Researcher: The target is a profilin-1A-like protein from Sycon ciliatum.

Target sequence: MSWQQYVDYLLGTKCVTKAAILGLSNGQVWATTPGFAVSAIEVGVLRNAYQNPEDLYSNGLIVAGMHFVFLRRSGESALYGRKGANSGGVCICKTLTALIVGYYENGIQPGSCNAVVEKLGDYLREQHY

Starting minibinder: DREEIKRELIRIIDSLYEIRWRLAQIFGRLARSASGEDAEEIKRIAHRTLRILSRILFRLFQILERLEND

Predicted starting complex, target first:
């Protein structure tokens, strides 16, 4: 399955509005949703945040130029963020080699987005990614 | 009722979200205009304040999710 097929899978769940998969080491875009631009700088900041996630409470999560309040870490791999109550949120899941980013707009349950993004993350880790 | 409480909670969350980011901007400007120990004290206050606000927002979002899932 290509990286774009994984992004298309997330979008097809209807629990994720925009998705991207980025190379963890260099922030290279492996696949994304058209117009959803997660920068290499943003990936670098997110990668480093996993080493000290307490700083995220102060700094927030910045994804595709959007600012999210950091809510919590789930396990060792997932970060949850929200904007306003009528806006949207983000789930970021780290694997060995990639970051999986799922963004959802208002009207989607945050738990639904989080679950499908983390499930893909678990699958990719099982495939040694 | 439940719908009215949910709408009020949404308004509070959105206001706190805006306040949090406005404070972050203000703290940044104050820290850049200060020097030495004053700048470091402002950064410590900013970190603690923004962390508290983020944790409050997390709790409010948890409540909102329960109301939406009910």
């Amino acid at each position: 399955m290509s990286w774009q097929q994984y992004v298309d899978y997330l979008l097809g769940t209807k629990c994720v509005t925009k998705a991207a998969i980025l190379g963890l080491s260099n922030g290279q875009v492996w696949a994304t949703t058209p117009g959803f631009a997660v920068s290499a700088i943003e990936v670098g900041v997110l990668r480093n945040a996993y080493q000290n996630p307490e700083d995220l409470y102060s700094n927030g999560l910045i994804v595709a130029g959007m600012h999210f309040v950091f809510l919590r870490r789930s396990g060792e791999s997932a970060l949850y963020g929200r904007k306003g109550a009528n806006s949207g949120g983000v789930c970021i899941c780290k694997t060995l080699t990639a970051l999986i980013v799922g963004y959802y707009e208002n009207g989607i349950q945050p738990g639904s987005c989080n679950a499908v993004v983390e499930k893909l993350g678990d699958y990719l880790r099982e495939q040694h990614y | 009722d439940r719908e009215e409480i949910k709408r009020e909670l949404i308004r509070i969350i959105d206001s706190l979200y805006e306040i949090r980011w406005r404070l972050a901007q203000i703290f940044g400007r104050l820290a850049r205009s200060a020097s030495g120990e004053d700048a470091e004290e402002i950064k410590r206050i900013a970190h603690r304040t923004l962390r508290i606000l983020s944790r409050i927002l997390f709790r409010l979002f948890q409540i909102l999710e329960r109301l939406e899932n009910d």

Modeller: Every structure and binding outcome here is a computational prediction, and none comes from an assay.

Researcher: The first mutant of the binder is A24->Q/F61->I. A24, in helix 1, has no steady contact, while F61, in helix 2, lies against the target's L71, R82, G84 and A85. How does it fare?

Modeller: Predicted binding is much stronger, and this mutant becomes the parent. Q24 hydrogen-bonds to the backbone of target S58, and I61 rests on target P110. The binder's Y17, S54 and F58 gain contacts with G84, L71 and Y80 respectively, while I10, D14 and R20 give some up. A smaller residue at 61 may let the helices settle differently, but neither edit can be credited alone.

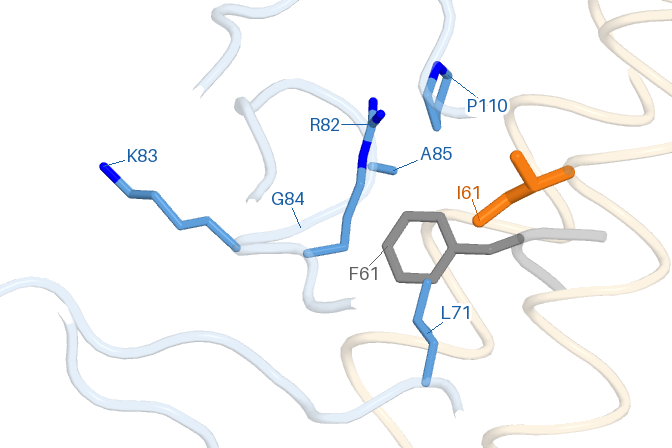
F61->I near target L71, R82, G84, A85 and P110, with the old side chain gray, the new one orange and target residues blue. Dashes in these pictures mark polar contacts in a single prediction; the text follows the consensus of the predictions, so the two can differ.

Researcher: What about R20->K? This helix 1 arginine hydrogen-bonds to the backbone of target Y57 and touches V69.

Modeller: It scores far below the parent, with no reliable binding mode. Lysine keeps the charge, so the arginine's reach and its flat, hydrogen-bonding guanidinium group are probably what matter.

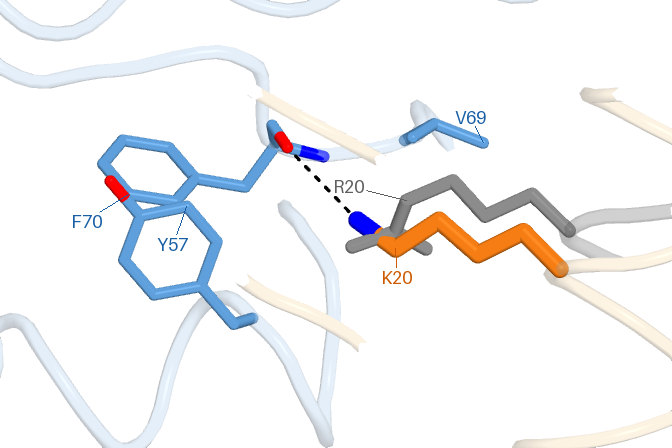
R20->K beside target Y57, V69 and F70.

Researcher: Next is Y17->W/R51->E. Y17, in helix 1, lies on target V69, R82 and G84. R51, in helix 2, forms a salt bridge with target E54 and leans on Y57.

Modeller: The pair is predicted to be very damaging, and the binder cannot be placed with confidence. Glutamate would face a like charge at E54, and tryptophan may be too broad for the tyrosine's site. Either could be responsible.

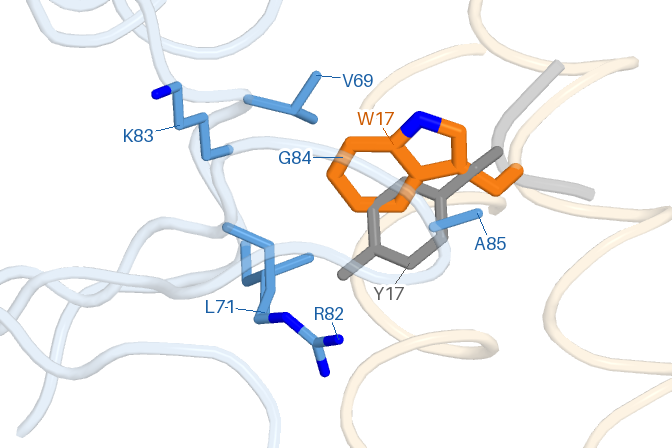
Y17->W among target V69, L71 and R82 through A85.

Researcher: And R51->L/E65->K? R51 has that salt bridge, and E65, further along helix 2, touches target Q109 and P110 and hydrogen-bonds to the backbone of G111.

Modeller: This is computed to be highly unfavorable, leaving the arrangement uncertain. Leucine cannot pair with E54, and lysine cannot accept a hydrogen bond from a backbone amide. Both ends of this stretch of helix may lose their hold, though the effects cannot be separated.

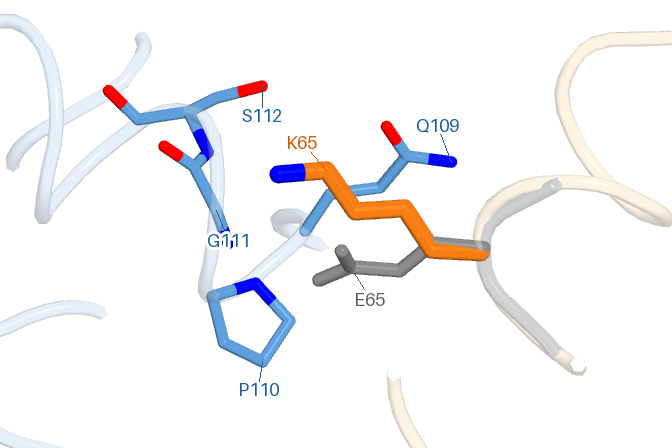
E65->K, laid onto the parent's pose, near target Q109 through S112.

Researcher: What happens with L50->M/S54->L, both in helix 2? L50 contacts target Y57 and S58. S54 sits against Y57 and L71 and hydrogen-bonds to the backbone of F70.

Modeller: Predicted binding is far weaker, and no dependable complex emerges. Leucine has no hydroxyl and probably needs more room than the serine's spot offers. The methionine may contribute too.

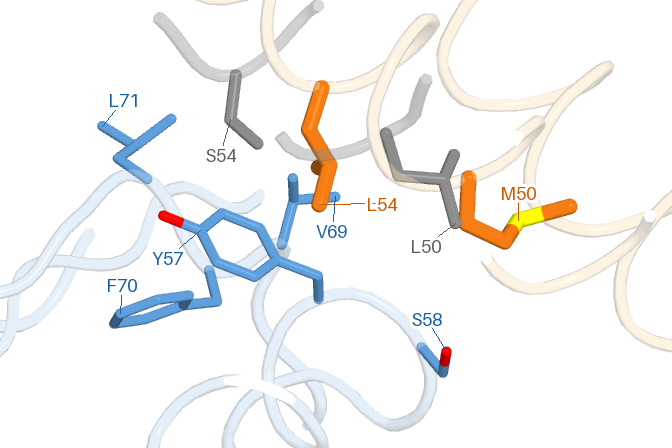
L50->M and S54->L next to target Y57, S58, V69, F70 and L71.

Researcher: Take I10->S. This helix 1 isoleucine only grazes target N86.

Modeller: The edit is predicted to be tolerated, scoring about level with the parent, which stays in place. Serine just brushes A85 and N86. The position seems too peripheral for the lost hydrophobic bulk to matter much.

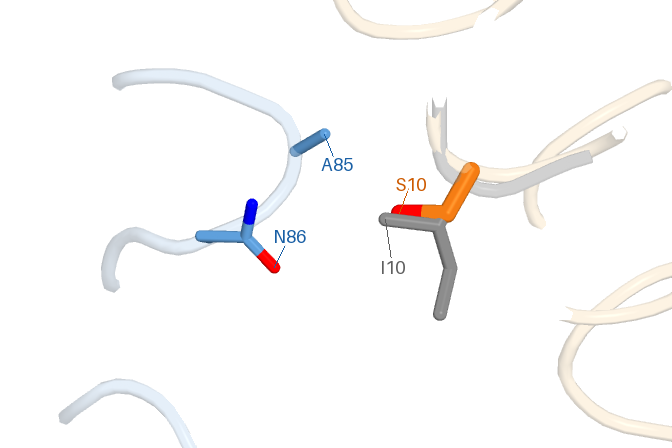
I10->S near target A85 and N86.

Researcher: How about E65->Y, replacing the glutamate that meets target Q109, P110 and the G111 backbone?

Modeller: It is predicted to impair binding. Tyrosine still touches Q109 and P110 and adds a hydrogen bond to target R82, but the bond to G111 is gone. The binder's I61 shifts from P110 to R82, and D14 bonds to the A85 backbone. These gains apparently fail to replace a carboxylate well suited to a backbone amide.

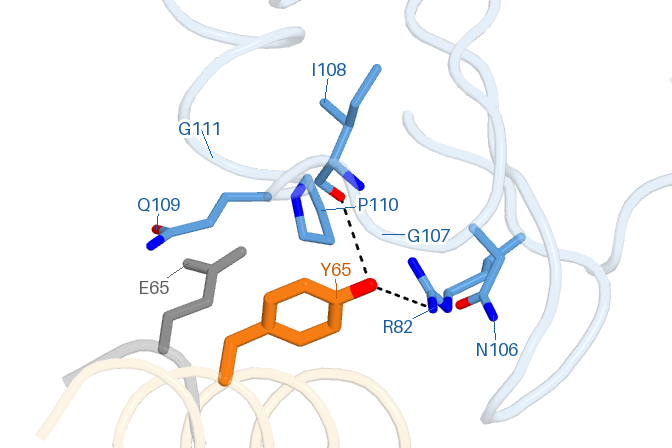
E65->Y with target R82 and N106 through G111.

Researcher: Now Y17->R, at the tyrosine resting on target V69, R82 and G84.

Modeller: That scores far below the parent and yields no trustworthy placement. Arginine would put a positive charge beside R82, and its flexible chain is probably a poor substitute for a ring lying across valine and glycine.

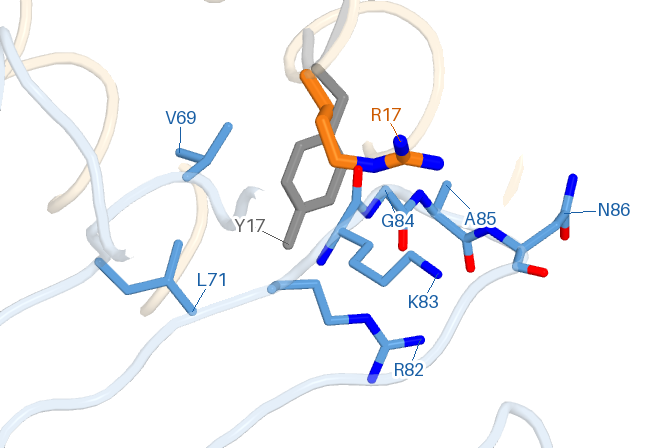
Y17->R, overlaid on the parent's pose, with target V69, L71 and R82 through N86.

Researcher: What does S54->Y do? The serine is tucked against target Y57 and L71, bonded to the F70 backbone.

Modeller: It is computed to be strongly unfavorable, with the binder's position unresolved. Tyrosine has a hydroxyl, but at the far end of a large ring. Together with the mutant containing L54, this suggests that the helix passes too close to the target here for a bulky residue.

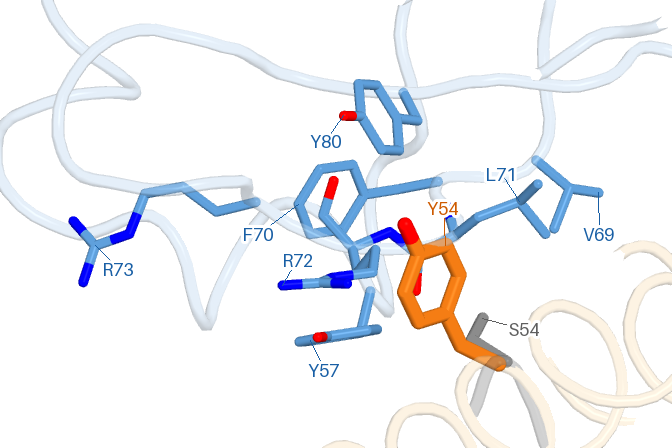
S54->Y, laid onto the parent's pose, among target Y57, V69 through R73 and Y80.

Researcher: And R51->Y, where the arginine pairs with target E54 and lies along Y57?

Modeller: Predicted binding is much weaker, with no convincing docked structure. A ring could in principle stack on Y57, but it cannot form the salt bridge. All the mutants so far that remove this positive charge fare badly, which points to the pairing with E54.

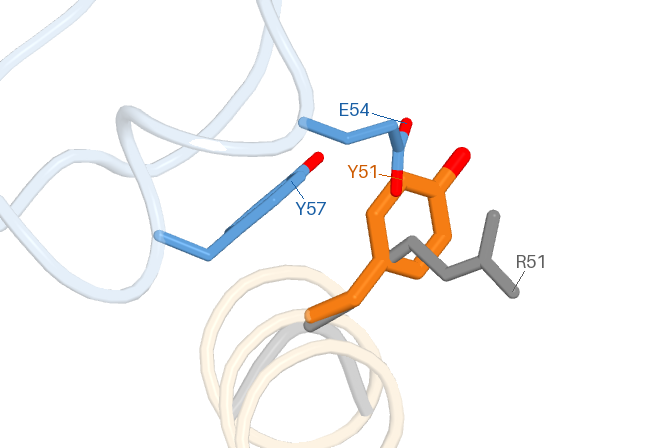
R51->Y, superimposed on the parent's pose, beside target E54 and Y57.

Researcher: Consider E65->T/E68->N. E65 reaches target Q109, P110 and G111, and E68, near the end of helix 2, hydrogen-bonds to Q109.

Modeller: Together they are predicted to impair binding severely, and the complex becomes uncertain. Both replacements are shorter and uncharged, so they may fall short of their partners. Each one's share is unknown.

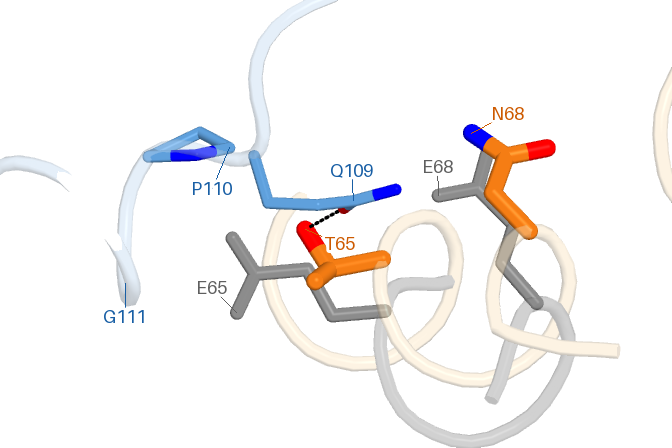
E65->T and E68->N facing target Q109, P110 and G111.

Researcher: What about E65->G, which removes the side chain serving that same Q109 to G111 patch?

Modeller: It scores below the parent. Glycine keeps only a faint contact with Q109. Losing the G111 hydrogen bond and the contact with P110 is the likely cost, and glycine also tends to loosen helices.

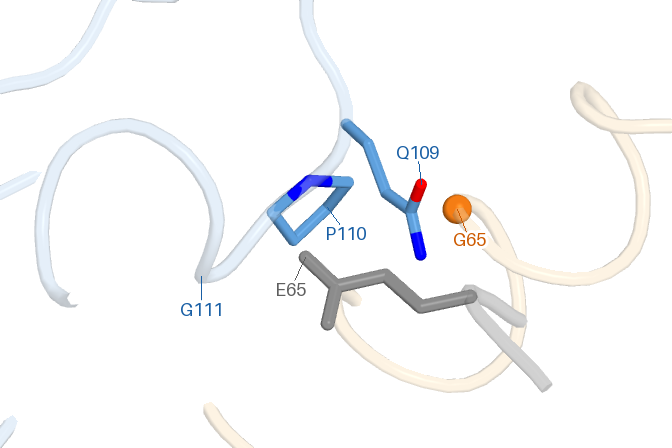
E65->G opposite target Q109, P110 and G111.

Researcher: Next, R51->K, again at the arginine that meets target E54 and Y57.

Modeller: This is predicted to improve binding, and it becomes the parent. Lysine keeps the salt bridge and the Y57 contact and also nestles against E54, while the binder's H47 loses touch with target D55. The shorter cation may fit the gap more neatly. The same swap is predicted to be very damaging at position 20, where the polar partner is backbone rather than a charged side chain.

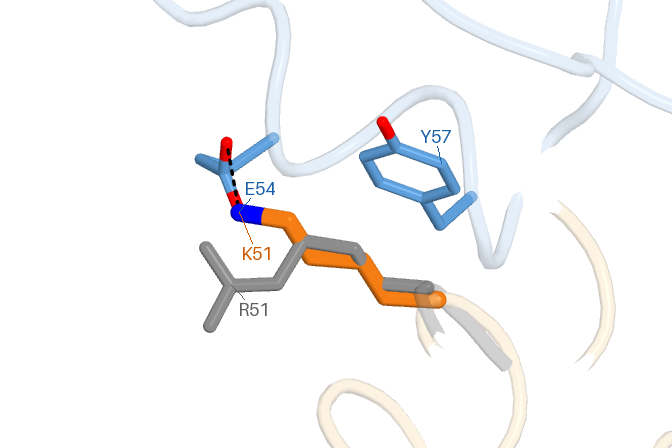
R51->K with target E54 and Y57.

Researcher: How does F58->W fare? This helix 2 phenylalanine lies against target L71, R72 and Y80.

Modeller: It is predicted to be advantageous, so the parent now carries both K51 and W58. Tryptophan touches the same residues, and the contacts alone do not explain the gain. Its larger ring may cover this strand surface more fully.

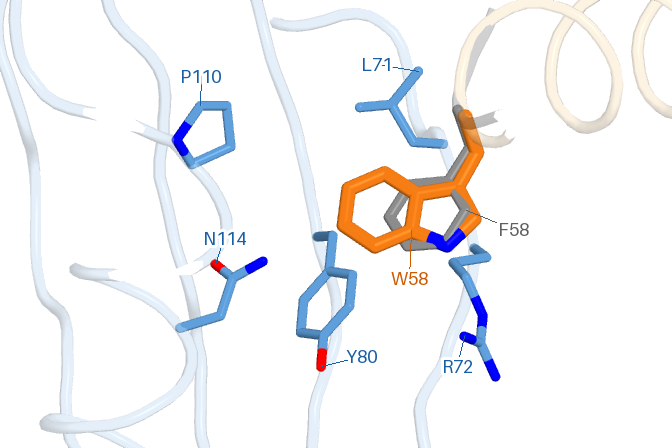
F58->W among target L71, R72, Y80, P110 and N114.

Researcher: Then there is I10->S/Y17->D. I10 skims target A85 and N86, and in this parent Y17 spreads over V69, L71 and R82 through A85.

Modeller: Predicted binding is far weaker. S10 makes no steady contact. D17 forms a salt bridge with R82 and touches G84 and A85, but misses V69, L71 and K83. The binder's I13 also leaves A85, and W21 loses F68 and its bond to the K83 backbone, although I61 gains R82. Since I10->S alone was neutral in an earlier parent, the aspartate is the likelier cause. A charge pair seems not to replace the ring's broad coverage.

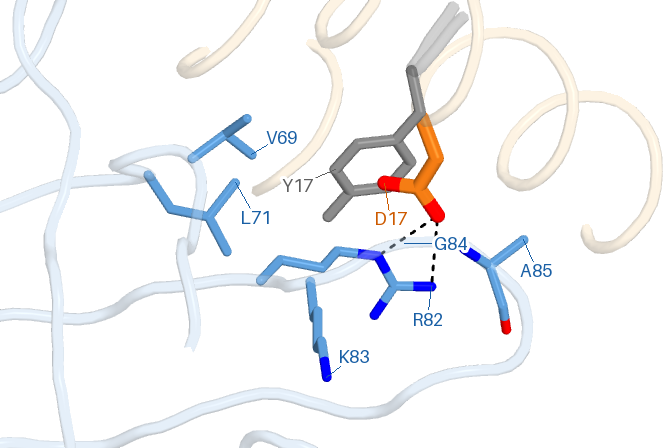
Y17->D against target V69, L71 and R82 through A85.

Researcher: What about L57->V? This helix 2 leucine makes only slight contact with target L71.

Modeller: It scores far below the parent. Valine actually sits more firmly on L71, but the binder's Y17 loses that residue, and W21 loses H67 and F68. Those losses are on the other helix, so L57 may help position the aromatic side chains there. Valine's branching also suits a helix less well.

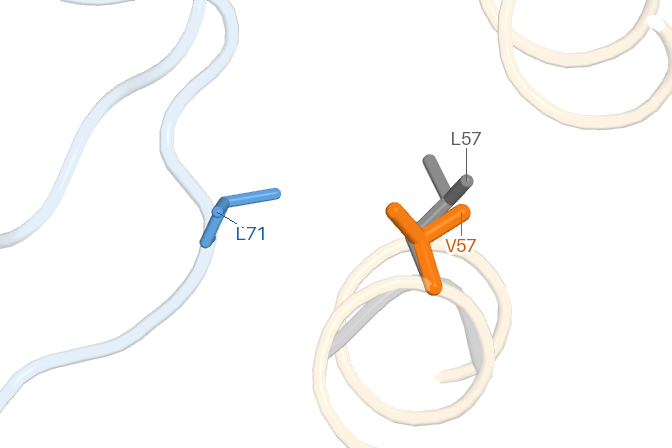
L57->V next to target L71.

Researcher: And E65->S? Here the glutamate touches target Q109 and bonds to the G111 backbone.

Modeller: The edit is computed to be very unfavorable. Residue 65 now hydrogen-bonds to Q109 through its own backbone, and the link to G111 disappears. Serine is presumably too short. Tyrosine and glycine also lose that link, which supports a need for glutamate's length and carboxylate together.

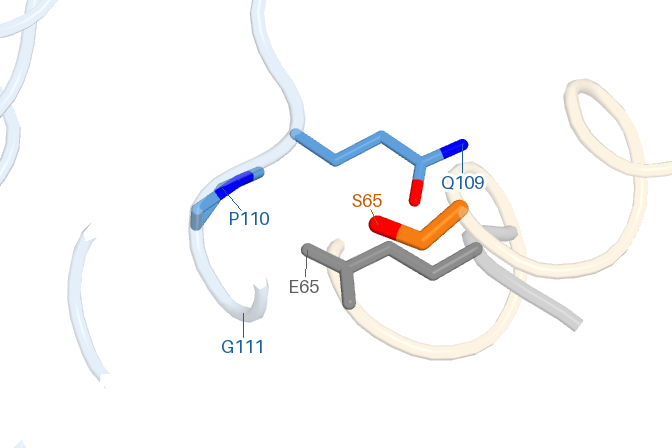
E65->S near target Q109, P110 and G111.

Researcher: What happens with I61->Y, where the isoleucine rests on target P110?

Modeller: It is predicted to be highly damaging. Tyrosine leaves P110, contacts L71 and R82, and hydrogen-bonds to R82 and the G84 backbone, while the binder's Y17 loses L71. The ring occupies much the same area as the original F61 and may compete with Y17, despite its new hydrogen bonds.

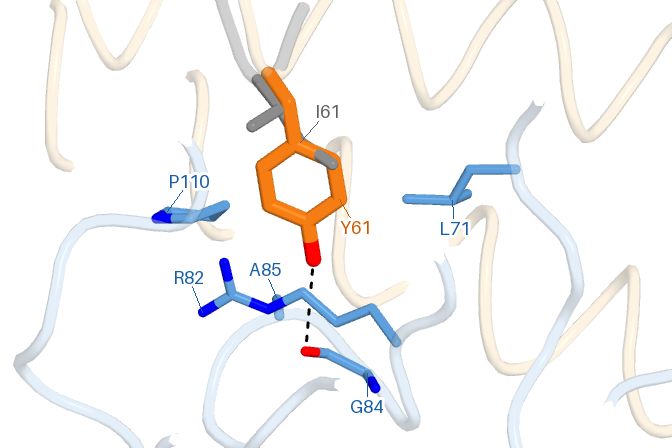
I61->Y among target L71, R82, G84, A85 and P110.

Researcher: Which design is best overall?

Modeller: The one carrying A24->Q/R51->K/F58->W/F61->I. It scores far above the start, and its interface is predicted with confidence.

Final sequence: DREEIKRELIRIIDSLYEIRWRLQQIFGRLARSASGEDAEEIKRIAHRTLKILSRILWRLIQILERLEND

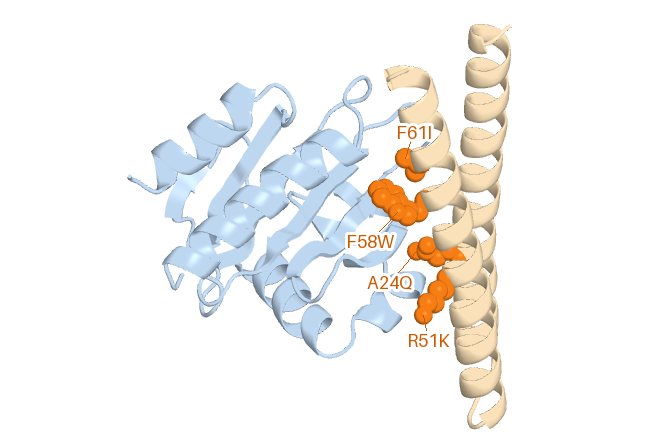
The final complex, with the target pale blue, the binder pale orange and side chains that differ from the start as orange spheres.

Researcher: So what does this target want from a binder?

Modeller: The predictions favor aromatic cover for its strands and adjoining loop: tyrosine at binder position 17 over V69, L71 and R82 through A85, and tryptophan at 58 over L71, R72 and Y80. W21 adds contacts around H67, though it was never varied. Position 54 appears to need a small residue such as serine, 57 does better with leucine than valine, and 61 suits isoleucine against P110.

Around that center, they favor precisely placed polar groups: arginine at 20 for the target's Y57 backbone, a positive charge at 51, preferably lysine, for E54, and glutamate at 65 for the G111 backbone. Q24 and E68 add hydrogen bonds, but their individual worth is untested, and position 10 tolerates serine.

The predictions argue against charge at 17, bulk at 54, a ring at 61, and losing the charge at 51 or the glutamate at 65. A new hydrogen bond or salt bridge tends not to pay when it displaces the contacts already there.